Tuning a minibinder against an Aquimarina TonB domain protein

The starting design is a helical minibinder of 77 residues, and it has no dependable placement on its target, a TonB C-terminal domain-containing protein from Aquimarina. All structures and outcomes here are computed rather than measured, so real binding may differ.

Target sequence: MQKTFLFTIVCVIINFTGNSQVHEEQEILLIKPTKKEQVYNNDMVDEKAIFKGGDSKLFKFYKNNSKFKIKDFEIPNKSTYFKLYIDCDGNVYSHKIIKSISVNHDKEVEKLVSLMPKWKPAKNNNKLVKVVLIDYITFQ

Starting binder sequence: SREEEREILESLLESIRRAKKRGENSRRSIEKLAILIAYELGAEDAAEALGVTEEGVPKITLDDLEEHMIRSLEEVA

Backbone model:
């Protein structure tokens, strides 16, 4: 939805400055979209990127590899929140802390991300795509 | 802005609807969506509105999350 919606809005804006039409082939030919790498929301693609074995295996991965003990259930206001960026090959190529509890927990997330194996990559419209997702960990 | 807020709410609503179509109604899946909503909308107020408490996530469903987003979109309109 967001990709199609944003693309339509951009085309309309551009054509208002130079054209009276934004319908089909004529206006598209005047405004050649450049190829750009899109990072999709993992919740909005046809096939999500998945840690192999699913969320239960991902949680086990966190617990087995963390130097801090991890709670078995999550407490939203005490969790470290982070984004994971997963490429077309299933590599987790970047992360971003979006809510921090402590610097030590943030460093532990960085370590855990660096240890991740390849994920199953996401697909959208039968093409491998880059995605971003949010995950969280409650450290004890 | 009001337009940016509407776009965020529409994106969250679409994420919920896709989760429903995929049958992703496990407790952890619903918790991740509730956390995303709380993060985008201001953590403690959204968490309380969705019934996420220190006692854990109650019987919140994907339908409950969807209804909340629809009501929030109506308030922005």
């Amino acid at each position: 939805m967001q990709k199609t919606f944003l693309f339509t809005i951009v085309c309309v804006i551009i054509n208002f400055t130079g054209n009276s039409q934004v319908h089909e082939e004529q206006e598209i030919l005047l405004i050649k979209p450049t190829k750009k790498e899109q990072v999709y929301n993992n919740d909005m693609v046809d096939e999500k990127a998945i840690f192999k074995g699913g969320d239960s295996k991902l949680f086990k991965f966190y617990k087995n590899n963390s130097k801090f003990k991890i709670k078995d259930f999550e407490i939203p206001n005490k969790s470290t929140y982070f984004k994971l960026y997963i490429d077309c090959d299933g590599n987790v190529y970047s992360h971003k802390i979006i809510k921090s509890i402590s610097v030590n927990h943030d460093k532990e997330v960085e370590k855990l991300v660096s240890l991740m194996p390849k994920w199953k990559p996401a697909k959208n419209n039968n093409k491998l795509v880059k995605v971003v997702l949010i995950d969280y960990i409650t450290f004890q | 802005s009001r337009e940016e807020e509407r776009e965020i709410l529409e994106s969250l609503l679409e994420s919920i609807r896709r989760a429903k179509k995929r049958g992703e109604n496990s407790r952890r899946s619903i918790e991740k969506l509730a956390i995303l909503i709380a993060y985008e909308l201001g953590a403690e107020d959204a968490a309380e509105a969705l019934g996420v408490t220190e006692e854990g996530v109650p019987k919140i469903t994907l339908d409950d999350l969807e209804e909340h987003m629809i009501r929030s979109l109506e308030e922005v309109a």

Each design makes one or two mutations in the baseline, meaning the best binder so far, and is compared with it.

1. What happens when K32R and L33A are made together in the binder's second helix? Prediction: the pair is expected to reduce affinity. Arginine keeps the positive charge at 32, while alanine removes most of a hydrophobic side chain at 33. Neither binder settles on the target, so contacts offer no explanation, and this design alone cannot separate the mutations. Both are dropped.

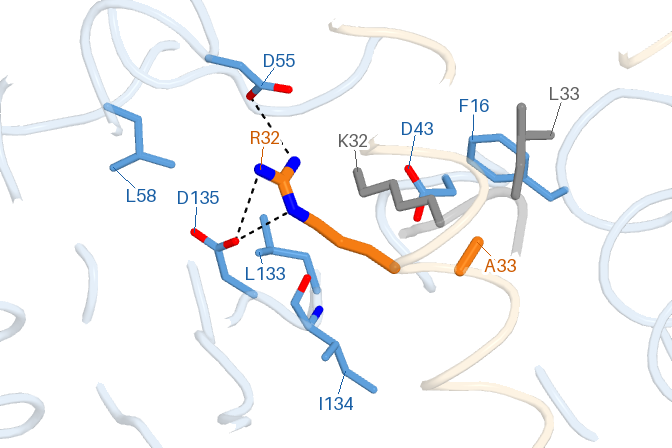
K32R and L33A near target D43, D55, I134 and D135; in the close-ups, old side chains are gray, new ones orange and target residues blue. The close-ups each come from a single predicted structure, whose polar contacts are dashed; some don't hold up in repeat predictions, and the text doesn't count them.

2. How does the first helix respond to R22P? Prediction: the mutation is predicted to be damaging. The binder's placement is uncertain before and after. Proline removes a charge and cannot donate the backbone hydrogen bond that a helix normally uses, either of which might contribute. The baseline keeps R22.

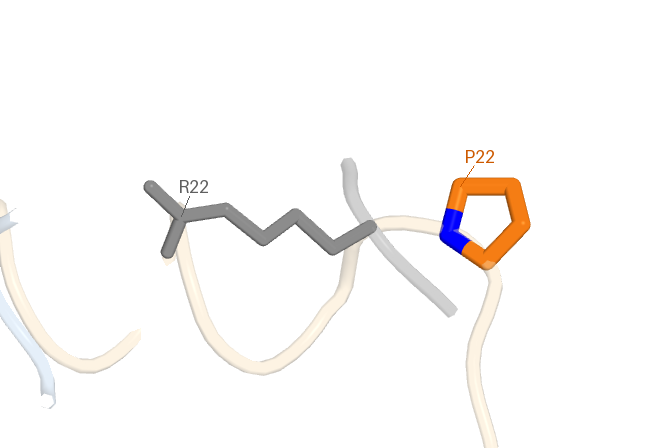
R22P, with no target residue near enough to be drawn.

3. What about an aromatic ring at the same position, R22F? Prediction: this is expected to reduce affinity, and R22 stays. Again there is no reliable interface to inspect. Phenylalanine fits a helix far more easily than proline, so the shared result suggests that losing arginine itself matters.

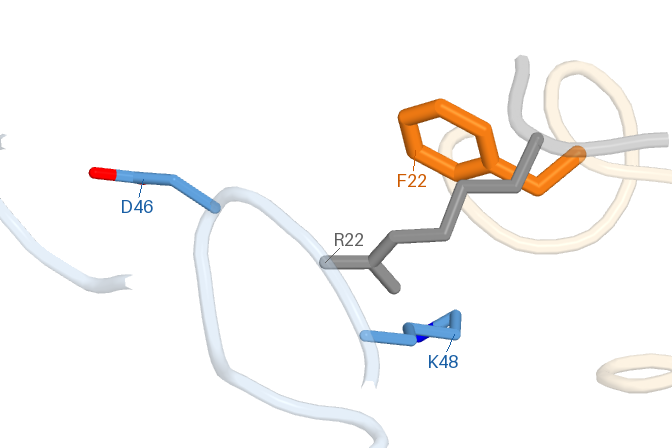
R22F with target D46 and K48.

4. What does I35R do in the second helix? Prediction: the model finds it damaging. A branched hydrocarbon becomes a long, charged side chain, and the binder still lacks a defined position. The site may prefer a hydrophobic residue, though no contacts confirm that here. I35 is retained.

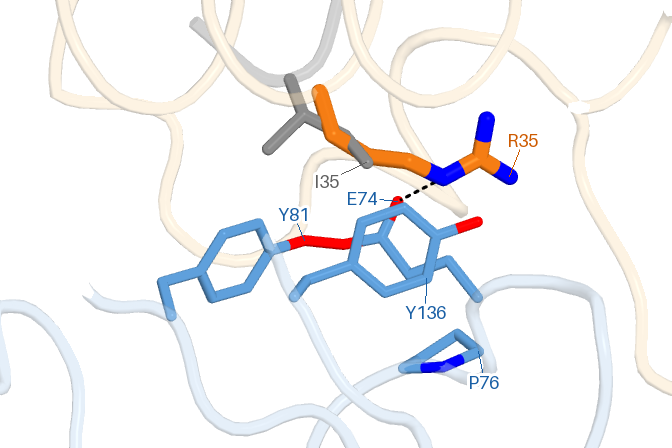
I35R with target E74, P76, Y81 and Y136.

5. And the opposite exchange, R18I, in the first helix? Prediction: it is predicted to be tolerated, with about the same outcome as the baseline. Neither version docks convincingly, so this says little about what position 18 would need in a formed interface. The starting design remains the baseline.

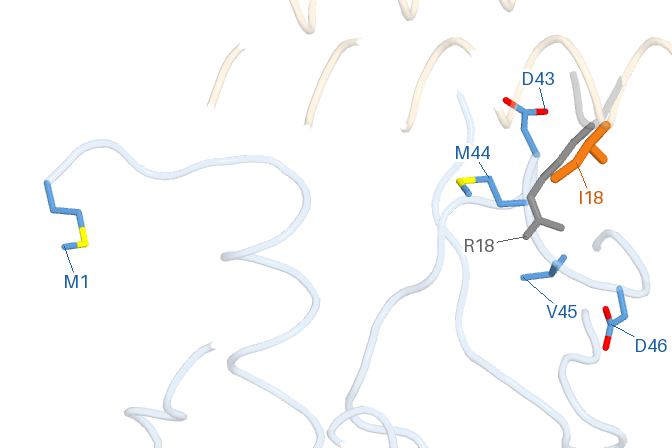
R18I with target D43, M44, V45 and D46.

6. What does K32R do on its own? Prediction: it is expected to enhance affinity greatly. The binder now takes up a well-defined position, with its R32 forming salt bridges to target D55 and D135. Arginine's broad guanidinium group can engage neighboring carboxylates in ways that lysine's single amino group cannot, which plausibly anchors the second helix. Since design 1 also contains R32, L33A appears to be what cancels the benefit there. K32R enters the baseline.

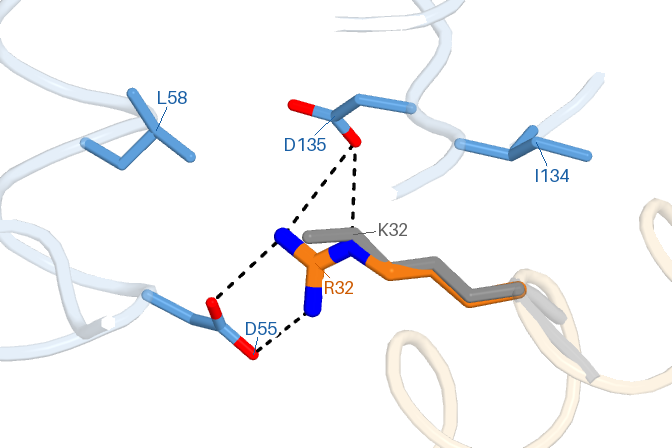
K32R with target D55, L58, I134 and D135.

7. One helical turn away, what is the effect of R28L? Prediction: a large loss of affinity is expected. In the baseline, binder R28 forms a salt bridge with target D135, hydrogen-bonds to both the backbone and side chain of Y136, and rests against D55 and Y136. Leucine's side chain can supply none of the polar interactions, and the binder's placement becomes uncertain. R28 is kept.

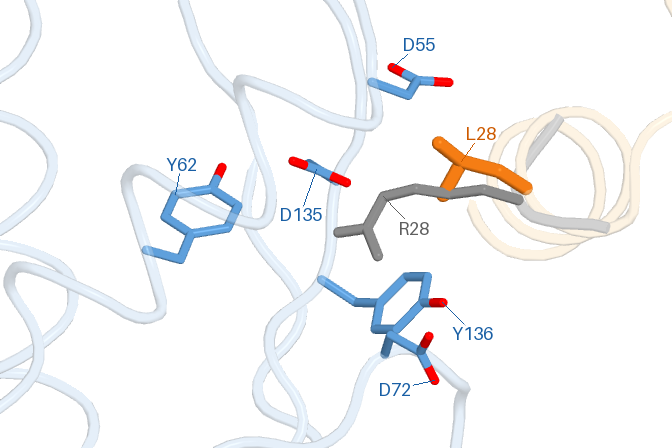
R28L with target D55, Y62, D135 and Y136.

8. How does the binder fare with S15M in the first helix and R28T in the second? Prediction: the combination is predicted to be severely damaging. Binder S15 only brushes target N41, D43 and M44, whereas R28 holds on to D135 and Y136. After the changes, no dependable complex emerges. Threonine is short and uncharged, so design 7 makes the loss of R28 a likely cause, but S15M is not tested alone. Neither is carried forward.

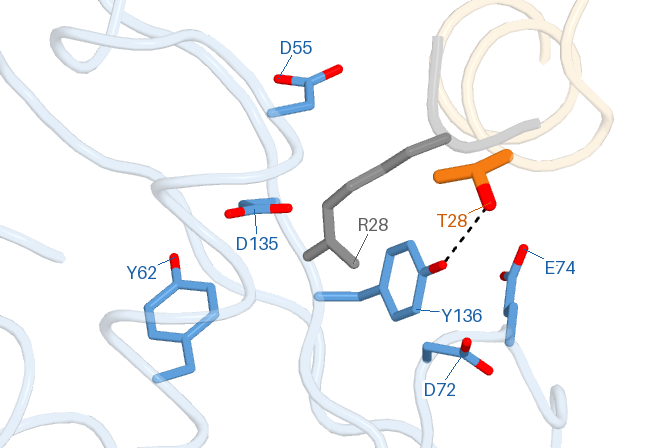
R28T with target D55, Y62, D135 and Y136.

9. What comes of a larger hydrophobic residue in the first helix, L9W? Prediction: it is expected to reduce affinity. Binder L9 has no consistent contact with the target, while W9 leans on target I13 and the binder shifts. The bulky ring may disturb the binder's own packing or its seating, so an extra contact need not be a gain. The baseline is unchanged.

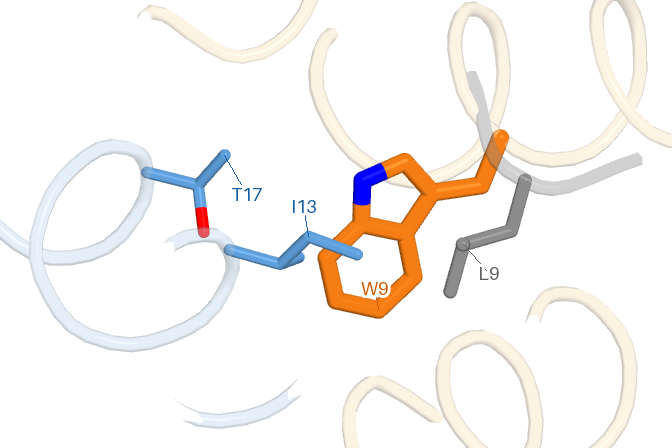
L9W with target I13 and T17.

10. What about S1M, in the loop at the binder's N terminus? Prediction: the change is predicted to be damaging. Neither serine nor methionine makes lasting contact with the target. The binder moves, its R18 gaining a salt bridge with target D46 and its L33 pressing against target D43. These contacts do not explain the decline. S1 stays.

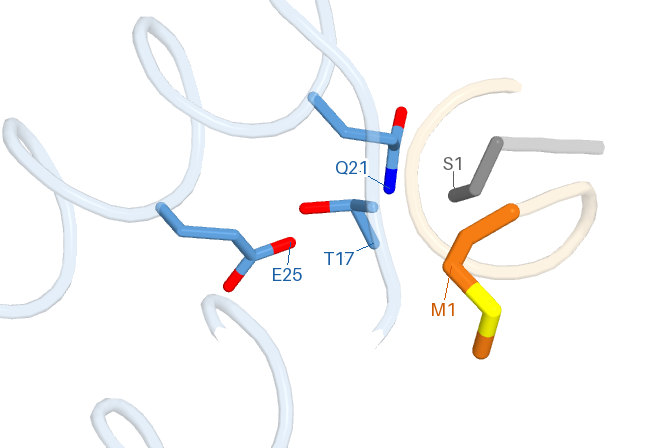
S1M with target T17, Q21 and E25.

11. Back in the second helix, what does E31M do? Prediction: it is predicted to be highly advantageous. Binder E31 touches and hydrogen-bonds to target Y136, but it also sits close to the like charge of target E74. M31 gives up the hydrogen bond and lies against both residues. Relieving the repulsion while keeping a long, flexible side chain probably outweighs that loss. As the binder shifts, its R32 gains a hydrogen bond to the backbone of target I134 and its A46 meets target Y81. Meanwhile, binder I35 leaves target E74 and binder Y39 leaves target I134. E31M joins K32R in the baseline.

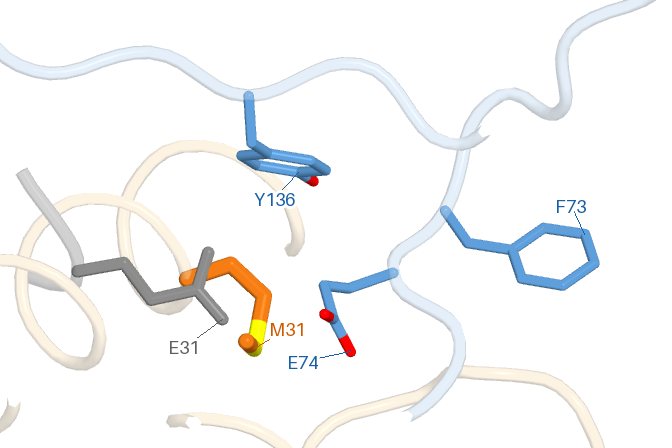
E31M with target F73, E74 and Y136.

12. How does L33M fare in the same helix? Prediction: it is expected to be tolerated, leaving affinity about the same. Leucine and methionine both just graze target D43. The binder shifts and its E48 gains a hydrogen bond to target N77, with no net benefit. Taken with the result for alanine, this suggests that position 33 needs some hydrophobic bulk, perhaps to support the binder's own fold. The baseline keeps L33.

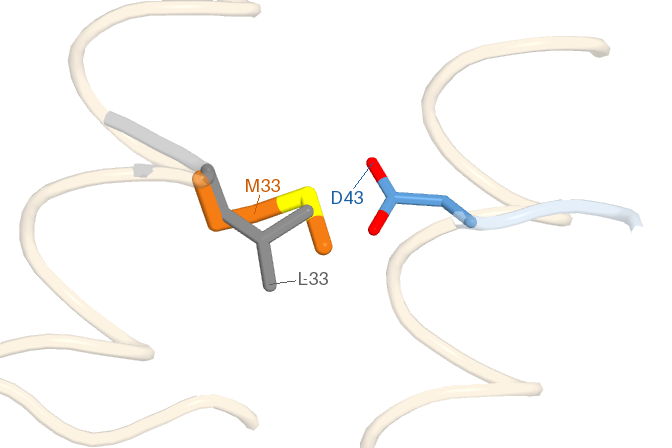
L33M with target D43.

13. What follows from adding a negative charge to the first helix with S11D? Prediction: essentially no change in affinity is expected. The binder's position alters, but residue 11 makes only glancing contact with target M44 as either serine or aspartate. It seems too peripheral for the charge to matter. S11D is not adopted.

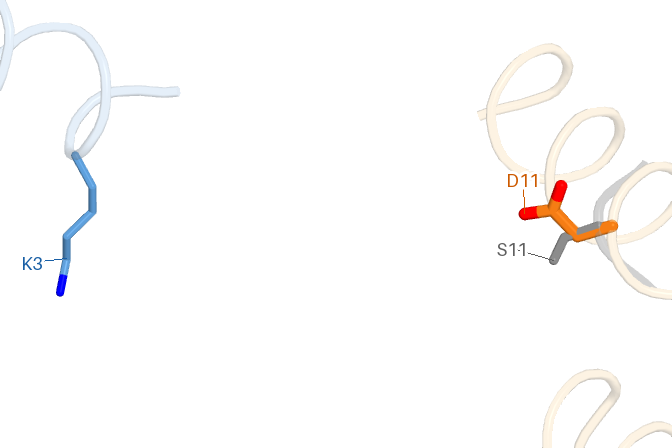
S11D with target K3.

14. What happens with Y39D in the second helix together with A47E in the third? Prediction: the pair is expected to enhance affinity. Binder Y39 lies against target K83 and I98, whereas D39 forms a salt bridge with K83 and still touches I98. Binder A47 contacts target P76, whereas E47 contacts N77. In the shifted complex, binder M31 reaches target P76 and binder D45 reaches target Y81, while binder R28 and A46 lose their packing with target D55 and Y81, respectively. Pairing an acid with K83 is a plausible source of the gain, but neither mutation is tested alone. Both enter the baseline.

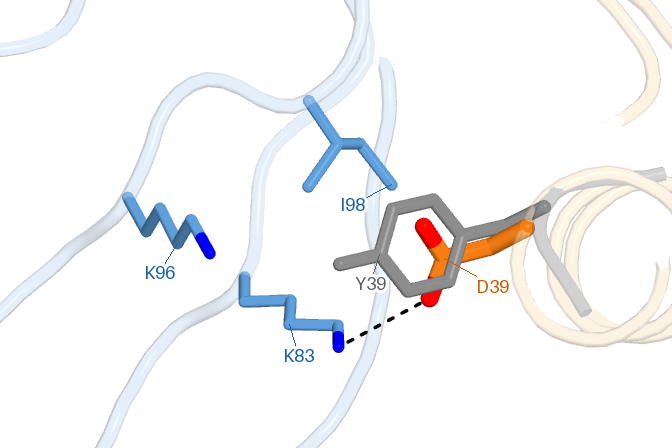
Y39D with target K83, K96 and I98.

15. In the loop before the third helix, what is the effect of E44L? Prediction: it is predicted to be damaging. Binder E44 only skims target Y81 and K99. L44 nestles against Y81 and I98, and its backbone hydrogen-bonds to K99. However, the binder moves: its M31 loses target P76, and its D45 loses target N77 and Y81. Binder L41 meets target I13, and binder E24 comes near the like charge of target D43. The local gain appears to cost a better fit elsewhere, and E44 stays.

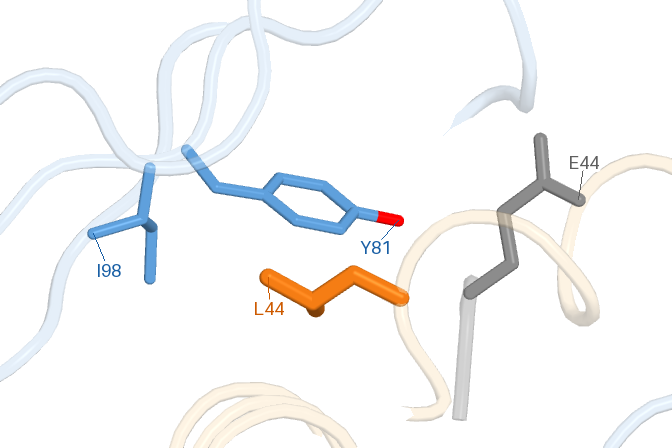
E44L with target Y81 and I98.

16. What do R32E and L33F do together in the second helix? Prediction: they are expected to reduce affinity sharply. In the baseline, binder R32 forms salt bridges with target D55 and D135, hydrogen-bonds to the backbone of I134 and lies along I134 and D135. Binder L33 has only slight contact with target D43. With the mutations, the binder no longer finds a reliable position. Placing glutamate among aspartates is the likely cause, although a contribution from L33F cannot be excluded. Both are dropped.

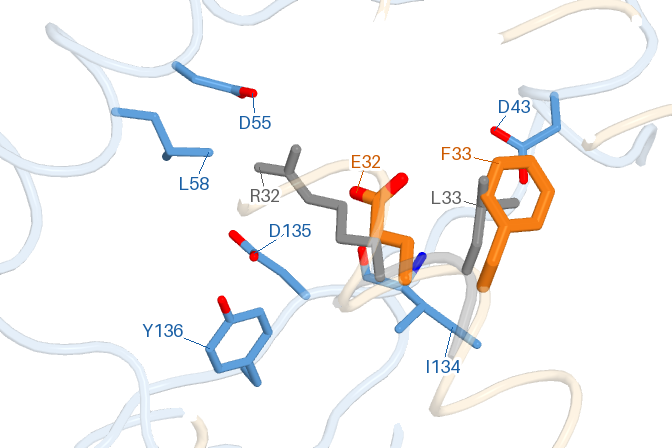
R32E and L33F with target D43, D55, I134, D135 and Y136.

The best binder overall is design 14, which carries E31M, K32R, Y39D and A47E. It is predicted to bind far better than the starting design, through a confidently modelled interface.

Final binder sequence: SREEEREILESLLESIRRAKKRGENSRRSIMRLAILIADELGAEDAEEALGVTEEGVPKITLDDLEEHMIRSLEEVA

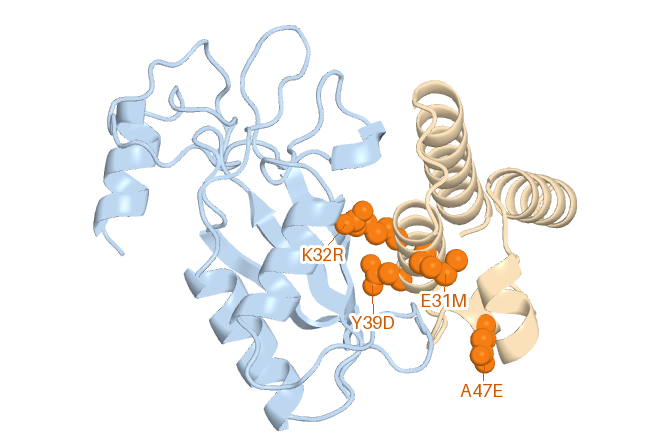
The whole final complex, with the target pale blue, the binder pale orange and side chains that differ from the start as orange spheres.

For this target, the predictions favor an interface built on the binder's second helix. Positions 28 and 32 call for arginine, with R28 engaging target D135 and Y136, and R32 engaging D55, D135 and the backbone of I134. Even lysine serves poorly at 32. Beside these charges, hydrophobic side chains cover the target's strand residues: binder M31 on Y136 and the loop residue P76, binder I35 on Y81, I134 and Y136, and binder L36 on I134. Aspartate at 39, facing target K83, and glutamate at 47, beside target N77, are favored as a pair.

Other modelled contacts flank this center. Binder E14, R18 and R22 meet the target's D43 to V45 stretch, and binder E24 pairs with target K48. On the other side, binder D45 and A46 engage target Y81, and binder V57 touches target P76. Of these positions, only 18 and 22 are varied, both before the binder has a defined placement, with arginine preferred at 22.

The predictions argue against replacing either central arginine, putting an acid at 31 near target E74, charging position 35 or trimming L33 to alanine. They also disfavor tryptophan at 9 and leucine at 44, where new hydrophobic contacts come with a shifted binder and lower expected affinity.